# Fitting a nanobody to the helical surface of a MazG domain

How do you cover a greasy patch of helix when polar and acidic side chains run through and around it? Leucines, a methionine and aromatic rings invite burial, but the neighbouring glutamates and asparagines need either water or a suitable partner. That is the problem posed by this site on the MazG nucleotide pyrophosphohydrolase domain-containing protein from Anaerocolumna aminovalerica.

Target sequence: MEKLKEIIKNVIDGIEVTTNLFYQQKNQEGFTELEGIIYLLNNMTNRVSELELEGNHVNIDIVKVNQILTDAMNALENLDTILLSDILNYELKEVLIEYQDSIL

Starting nanobody (VHH): EVQLVESGGGLVQPGGSLRLSCAASGGTISTYGVGWFRQAPGKEREFVAAIIQFIGYTAYADSVKGRFTISADNSKNTAYLQMNSLKPEDTAVYYCAKALGKVPTDWGQGTLVTVSS

Predicted structure:
Amino acid sequence: MEKLKEIIKNVIDGIEVTTNLFYQQKNQEGFTELEGIIYLLNNMTNRVSELELEGNHVNIDIVKVNQILTDAMNALENLDTILLSDILNYELKEVLIEYQDSIL
Amino acid sequence: EVQLVESGGGLVQPGGSLRLSCAASGGTISTYGVGWFRQAPGKEREFVAAIIQFIGYTAYADSVKGRFTISADNSKNTAYLQMNSLKPEDTAVYYCAKALGKVPTDWGQGTLVTVSS
């Protein structure tokens, strides 16, 4: 549980950095930071799977997260970094913040 | 640093098939996306296909949809491009790259595919 909390905090922080770069049209730097977010999200997915195999319930909807990420990658495919940033800020970050709030 | 080595290129007749491989070392492809790109003589490098395995995301250029299939084998740290129904227009040097969809960051050295009678 503690490792998962740290990963999620780092994803949320990374979303804020990444989207600010894209809103400033610093796209190359934004793509570099986005790569780091994708790496952390893979780790999050693996950690959730580990915890559930150990008998713990994790209140994160991974199917929804992966659907949100597919929408984000489709925005990137169209080079729409503003839509990509809106998806990260208002869909992905909200799911992760709901998890953080559920464990307070 | 990730190093990418392409293989499987060669001469093939129109309508034929080839499978390209992209072996990675110095990093894990399962953590990032992998893409295939190609460059025909005198043309700009263009996107072909991409995969981010853990999301279930794949993307293809319109010119190759239905003919090419990208995949990854995480146990071998290798990505593949299965190319079917090849056309002379598919003649190019094919590059794999560490990529988020259409956005590459690290390149392989390329493998030549020639589709000719």

Every structure and outcome here is computed, so the effect of each replacement is inferred rather than measured. Numbering is sequential along each chain and follows no antibody scheme. Each mutant is made from, and compared with, the working design, meaning the best one up to that point.

## The hydrophobic contacts of CDR2 and CDR3

F54W, in CDR2, outperforms the starting nanobody in silico. The binder's Phe54 rests against Ile38, Leu41 and Asn42 of the target, and tryptophan keeps those neighbours while also reaching Leu69. The larger ring probably covers more of this mostly nonpolar surface. Trp54 goes into the working design.

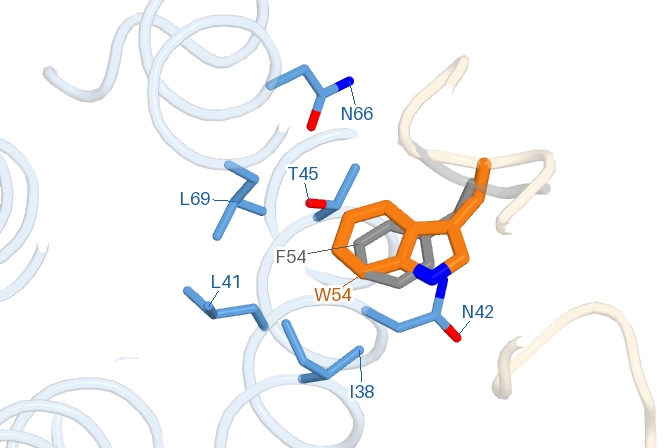
F54W, with the old side chain in gray, the new one in orange and target residues, including Ile38, Leu41, Asn42 and Leu69, in blue. Each close-up shows one of several predicted models, with close polar atoms joined by dashes; some don't hold up in repeat predictions, and the text doesn't count them.

With V103I, in CDR3, predicted affinity increases. Valine and isoleucine both touch the target's Phe31 and Leu76, so the extra carbon may simply fill that space more snugly. Elsewhere, the binder's Trp54 gains contact with target Thr45 and a backbone hydrogen bond with Asn66, while the binder's Lys102 loses its hydrogen bond to the backbone of target Glu77. The benefit may therefore not be wholly local. Ile103 is carried forward.

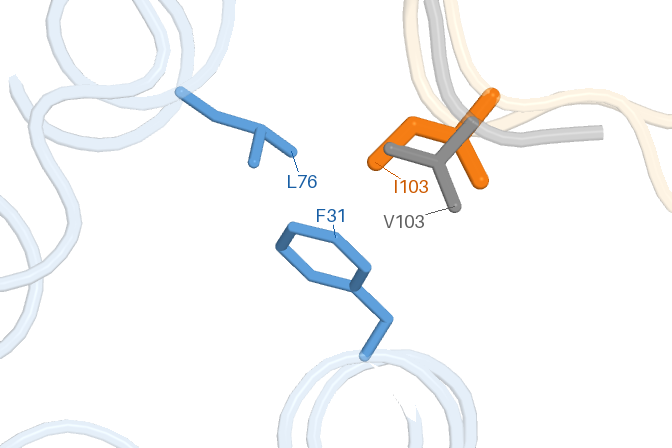
V103I beside the target's Phe31 and Leu76.

## CDR3 at the target's Leu34 and Glu35

L100N makes the modelled interaction much weaker. The binder's Leu100 lies against Leu34, Glu35 and Ile38 of the target, whereas with asparagine the nanobody has no reliable predicted placement. A shorter, polar amide is presumably a poor substitute among so much hydrocarbon.

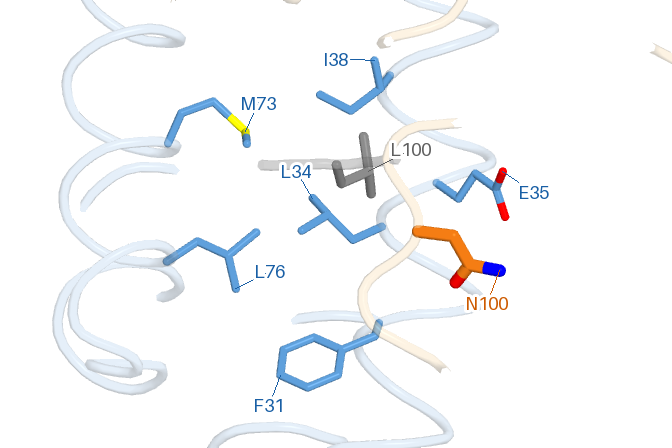
L100N laid onto the earlier pose, near the target's Leu34, Glu35 and Ile38.

L100G underperforms by a wide margin in silico. Glycine removes the side chain that met those same target residues, and again no trustworthy complex emerges. Lost packing and a floppier loop could both contribute.

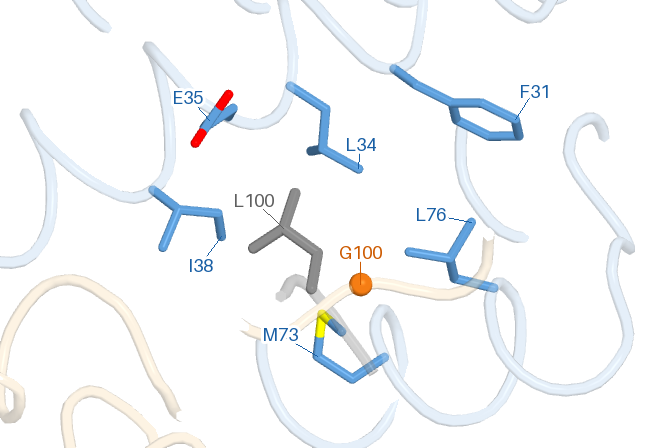
L100G superposed on the earlier pose, with the target's Leu34, Glu35 and Ile38.

Predicted affinity decreases sharply with L100F. The ring keeps the target's Leu34 and Ile38, gives up Glu35 and reaches Met73 and Leu76. Touching more nonpolar residues is evidently not enough, and the position seems to need leucine's shape as well as its greasiness. Leu100 stays.

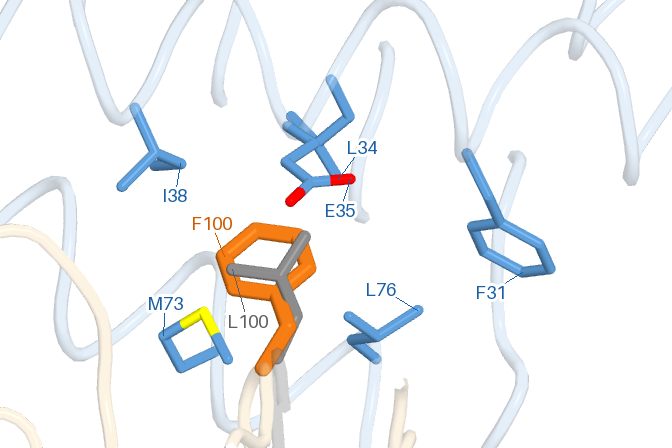
L100F among the target's Leu34, Glu35, Ile38, Met73 and Leu76.

## CDR1 at the target's Tyr39

T31L, in CDR1, greatly weakens the modelled interaction. The binder's Thr31 leans on the target's Tyr39, but the leucine mutant cannot be placed with confidence. Leucine might look like a natural partner for an aromatic ring, and the contacts do not explain the loss. Possibly this spot prefers a side chain with a polar group, so threonine's hydroxyl is missed.

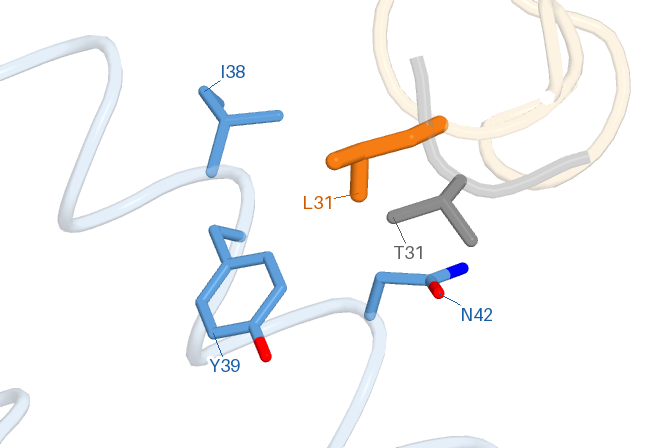
T31L near the target's Ile38, Tyr39 and Asn42.

## CDR3 along the target's Met73, Leu76 and Glu77

G101L outperforms the working design by a large margin in silico. The binder's Gly101 only grazes the target's Met73, while leucine settles against Met73, Leu76 and Glu77, apparently filling space that was empty.

CDR2 adjusts too. The binder's Ile55 takes up contact with target Met73 as Ile52 lets go of it, and the binder's Tyr57 meets target Thr70 and hydrogen-bonds to Asn74. Trp54 loses its links to the target's Thr45 and Asn66. Leu101 joins the working design, now F54W/G101L/V103I.

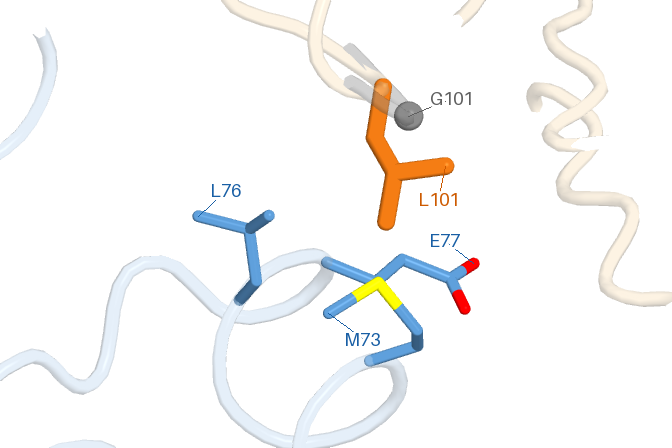
G101L beside the target's Met73, Leu76 and Glu77.

With L101A, the modelled interaction gets far weaker. Alanine just brushes the target's Met73 and Glu77 and falls short of Leu76. The binder's Ile52 and Ile103 pick up target Met73 and Leu76 respectively, but Ile55 loses Met73 and Tyr57 loses its hydrogen bond to target Asn74. Alanine should restrain the backbone much as leucine does, which suggests that leucine's advantage over glycine comes mainly from its side chain. Leu101 is retained.

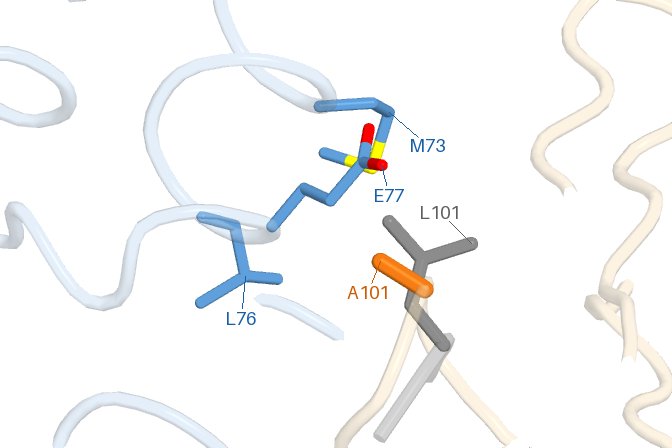
L101A facing the target's Met73, Leu76 and Glu77.

K102L brings a steep decrease in predicted affinity. In the current working design, the binder's Lys102 again hydrogen-bonds to the backbone of target Glu77, near the end of a helix. A leucine side chain offers neither a hydrogen bond nor a positive charge, and the mutant has no dependable pose. Since an earlier gain came despite losing that bond, charge or solvent exposure may matter as much as the bond itself.

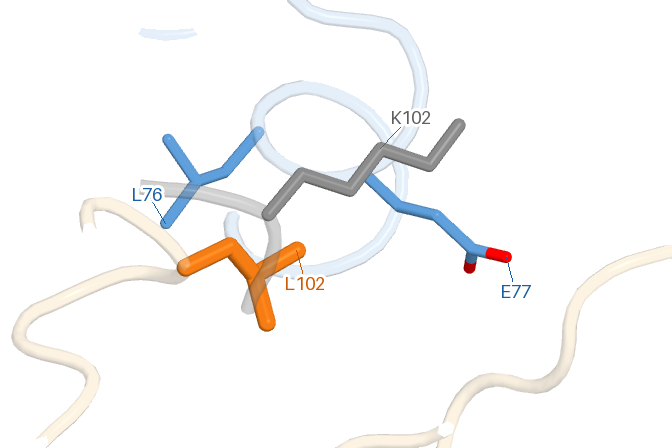
K102L laid onto the earlier pose, by the target's Leu76 and Glu77.

## Around the target's Asn74 and Glu35

Y57W, in CDR2, underperforms badly in silico. The binder's Tyr57 lies along the target's Thr70, Met73, Asn74 and Glu77, hydrogen-bonding to Asn74 and Glu77. Tryptophan keeps Thr70, Met73 and the bond to Asn74, but loses Glu77 altogether. The binder's Ile55 and Leu101 also part from target Met73 and Glu77 respectively, although Leu100 gains target Ile38. Tyrosine's slimmer ring and terminal hydroxyl seem better matched to this mixed surface.

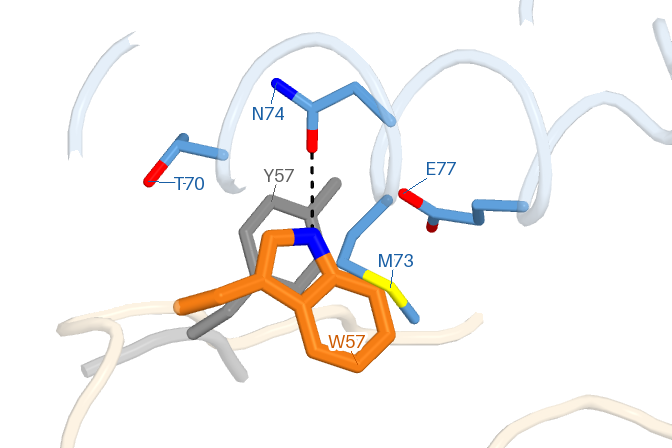
Y57W against the target's Thr70, Met73, Asn74 and Glu77.

For K98D, in CDR3, predicted affinity decreases markedly. The binder's Lys98 forms a salt bridge with the target's Glu35, and aspartate puts a negative charge beside that acid instead. The nanobody shifts: Trp54 trades target Ile38 for Thr45, Ile55 leaves target Met73, and Tyr57 no longer rests on target Asn74. Turning attraction into repulsion is the likely cause, and its effects appear to spread as far as CDR2.

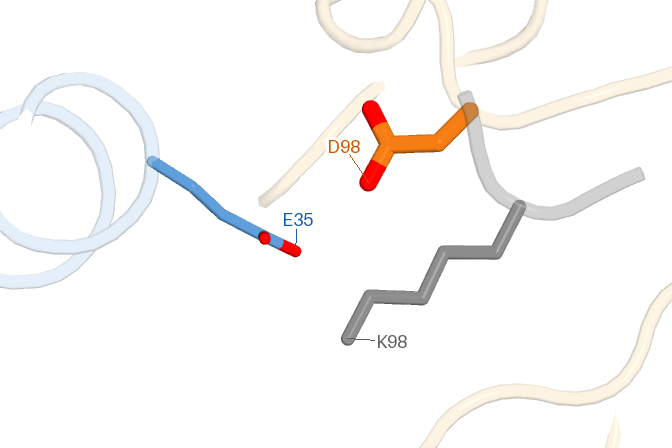
K98D next to the target's Glu35.

The modelled interaction is much weaker with L100H. The binder's Leu100 now contacts the target's Leu34 and Glu35, and histidine leaves the complex without a credible arrangement. Although histidine could in principle hydrogen-bond to a glutamate, it is flat and polar. Together with asparagine, glycine and phenylalanine, it points to a need for a medium-sized aliphatic side chain.

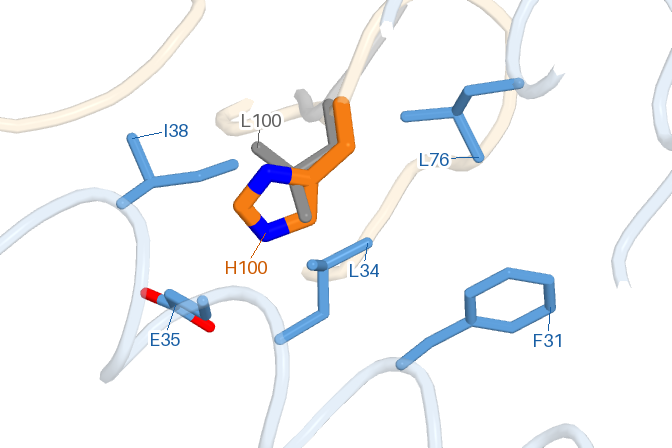
L100H near the target's Phe31, Leu34, Glu35 and Ile38.

## CDR1 and the flank of CDR2

T31Q leaves predicted affinity essentially unchanged. Like the binder's Thr31, glutamine touches the target's Tyr39, and it adds a hydrogen bond to target Asn43. That bond may do little more than replace bonds to water. Glutamine is tolerated where leucine is not, which fits a preference for polarity better than a limit on size. The working design keeps Thr31.

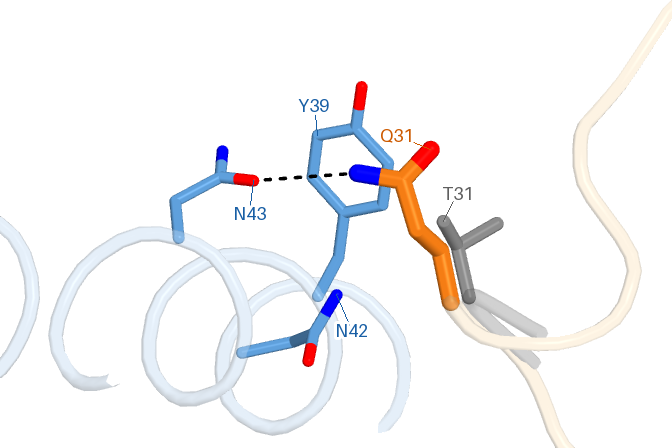
T31Q with the target's Tyr39, Asn42 and Asn43.

A59E, in CDR2, falls far behind the working design in silico. The binder's Ala59 sits against the target's Glu77, and with glutamate there the pose becomes uncertain. Repulsion between the acids is a reasonable guess, though crowding by the longer side chain could also contribute.

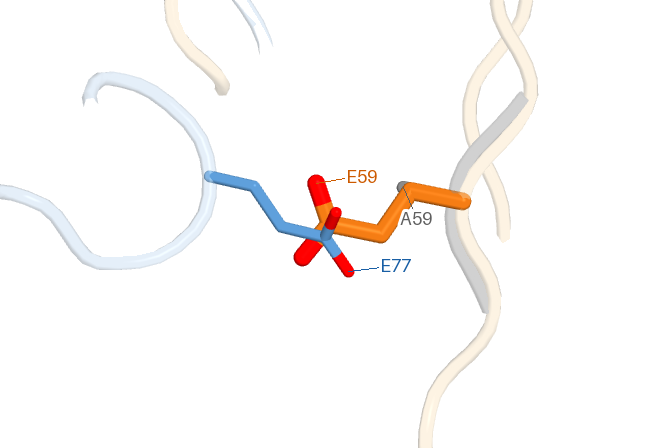
A59E superposed on the earlier pose, beside the target's Glu77.

With I29L, in CDR1, the modelled interaction is about as strong as before. Neither side chain makes a consistent contact with the target, so a swap between isomers has little to alter at the interface. The binder keeps Ile29.

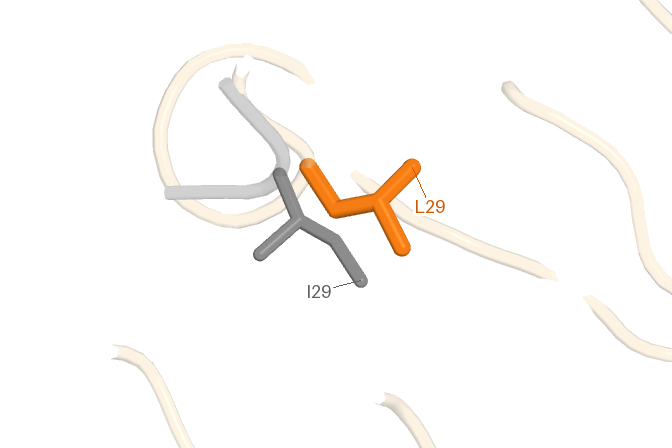
I29L, with no target residue close enough to be drawn.

## Around the target's Leu69 and Met73

I55E, in CDR2, causes a large decrease in predicted affinity. The binder's Ile55 nestles against the target's Leu69 and Met73. The glutamate mutant adopts a different pose, in which this residue touches target Tyr39 and hydrogen-bonds to Asn42. Burying a carboxylate against leucine and methionine is costly, which probably explains the move. The new hydrogen bond belongs to a less favorable arrangement overall.

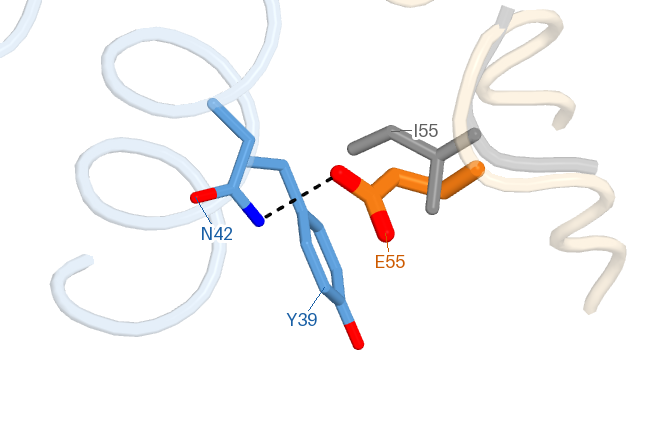
I55E near the target's Tyr39 and Asn42, with the old binder laid onto the new pose.

L101F strongly underperforms in silico. The binder's Leu101 fits against the target's Met73, Leu76 and Glu77, but phenylalanine yields no convincing pose. With glycine and alanine apparently too small, the rigid ring may be too large or the wrong shape. Leu101 remains.

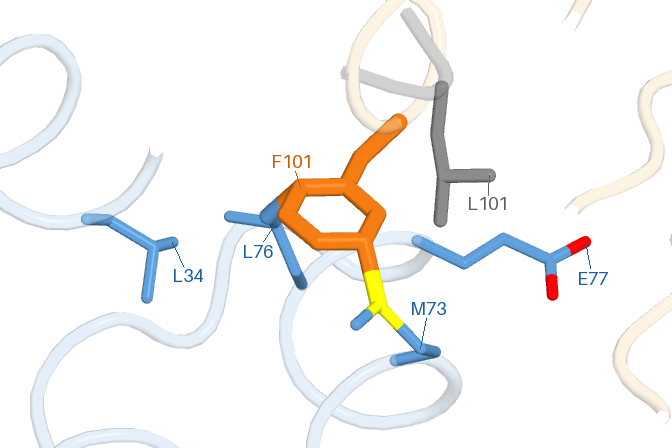
L101F near the target's Leu34, Met73, Leu76 and Glu77.

## What this target wants from a binder

The best design overall is F54W/G101L/V103I. It far outperforms the starting nanobody in silico, and its interface is predicted with confidence.

Final sequence: EVQLVESGGGLVQPGGSLRLSCAASGGTISTYGVGWFRQAPGKEREFVAAIIQWIGYTAYADSVKGRFTISADNSKNTAYLQMNSLKPEDTAVYYCAKALLKIPTDWGQGTLVTVSS

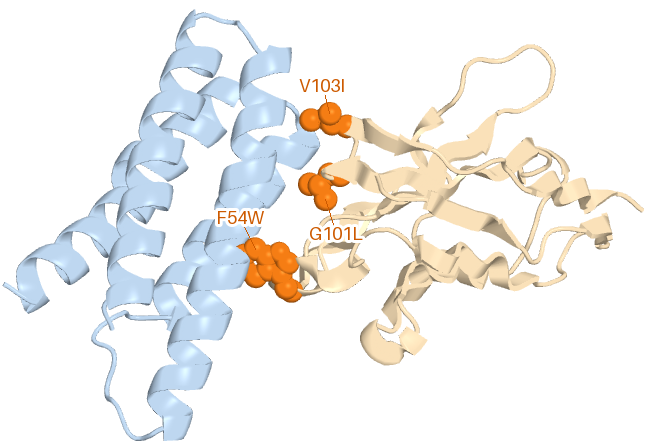
The whole final complex, with the target in pale blue, the binder in pale orange and side chains that differ from the start as orange spheres.

The predictions favor a closely fitted hydrophobic core built from CDR2 and CDR3. In CDR2, the binder's Trp54 supplies a broad ring over the target's Ile38, Leu41, Asn42 and Leu69, while Ile55 covers target Leu69 and Met73. In CDR3, branched aliphatic side chains do best: Leu100 at the target's Leu34 and Glu35, Leu101 at its Met73, Leu76 and Glu77, and Ile103 at its Phe31 and, in the final model, Leu79.

Around that core, they favor partners for the target's polar groups. The binder's Lys98 pairs with target Glu35, Tyr57 hydrogen-bonds to target Asn74 and Glu77, and Lys102 reaches the Glu77 backbone. Binder position 31 accepts polar threonine or glutamine, and position 29 takes isoleucine or leucine equally well.

The predictions disfavor acids at binder positions 55, 59 and 98, tiny or aromatic side chains at 100 and 101, polar ones at 100, tryptophan at 57, and leucine at 31 or 102. Added bulk is expected to help only where there is nonpolar surface left to cover and the side chain has the shape to fit it.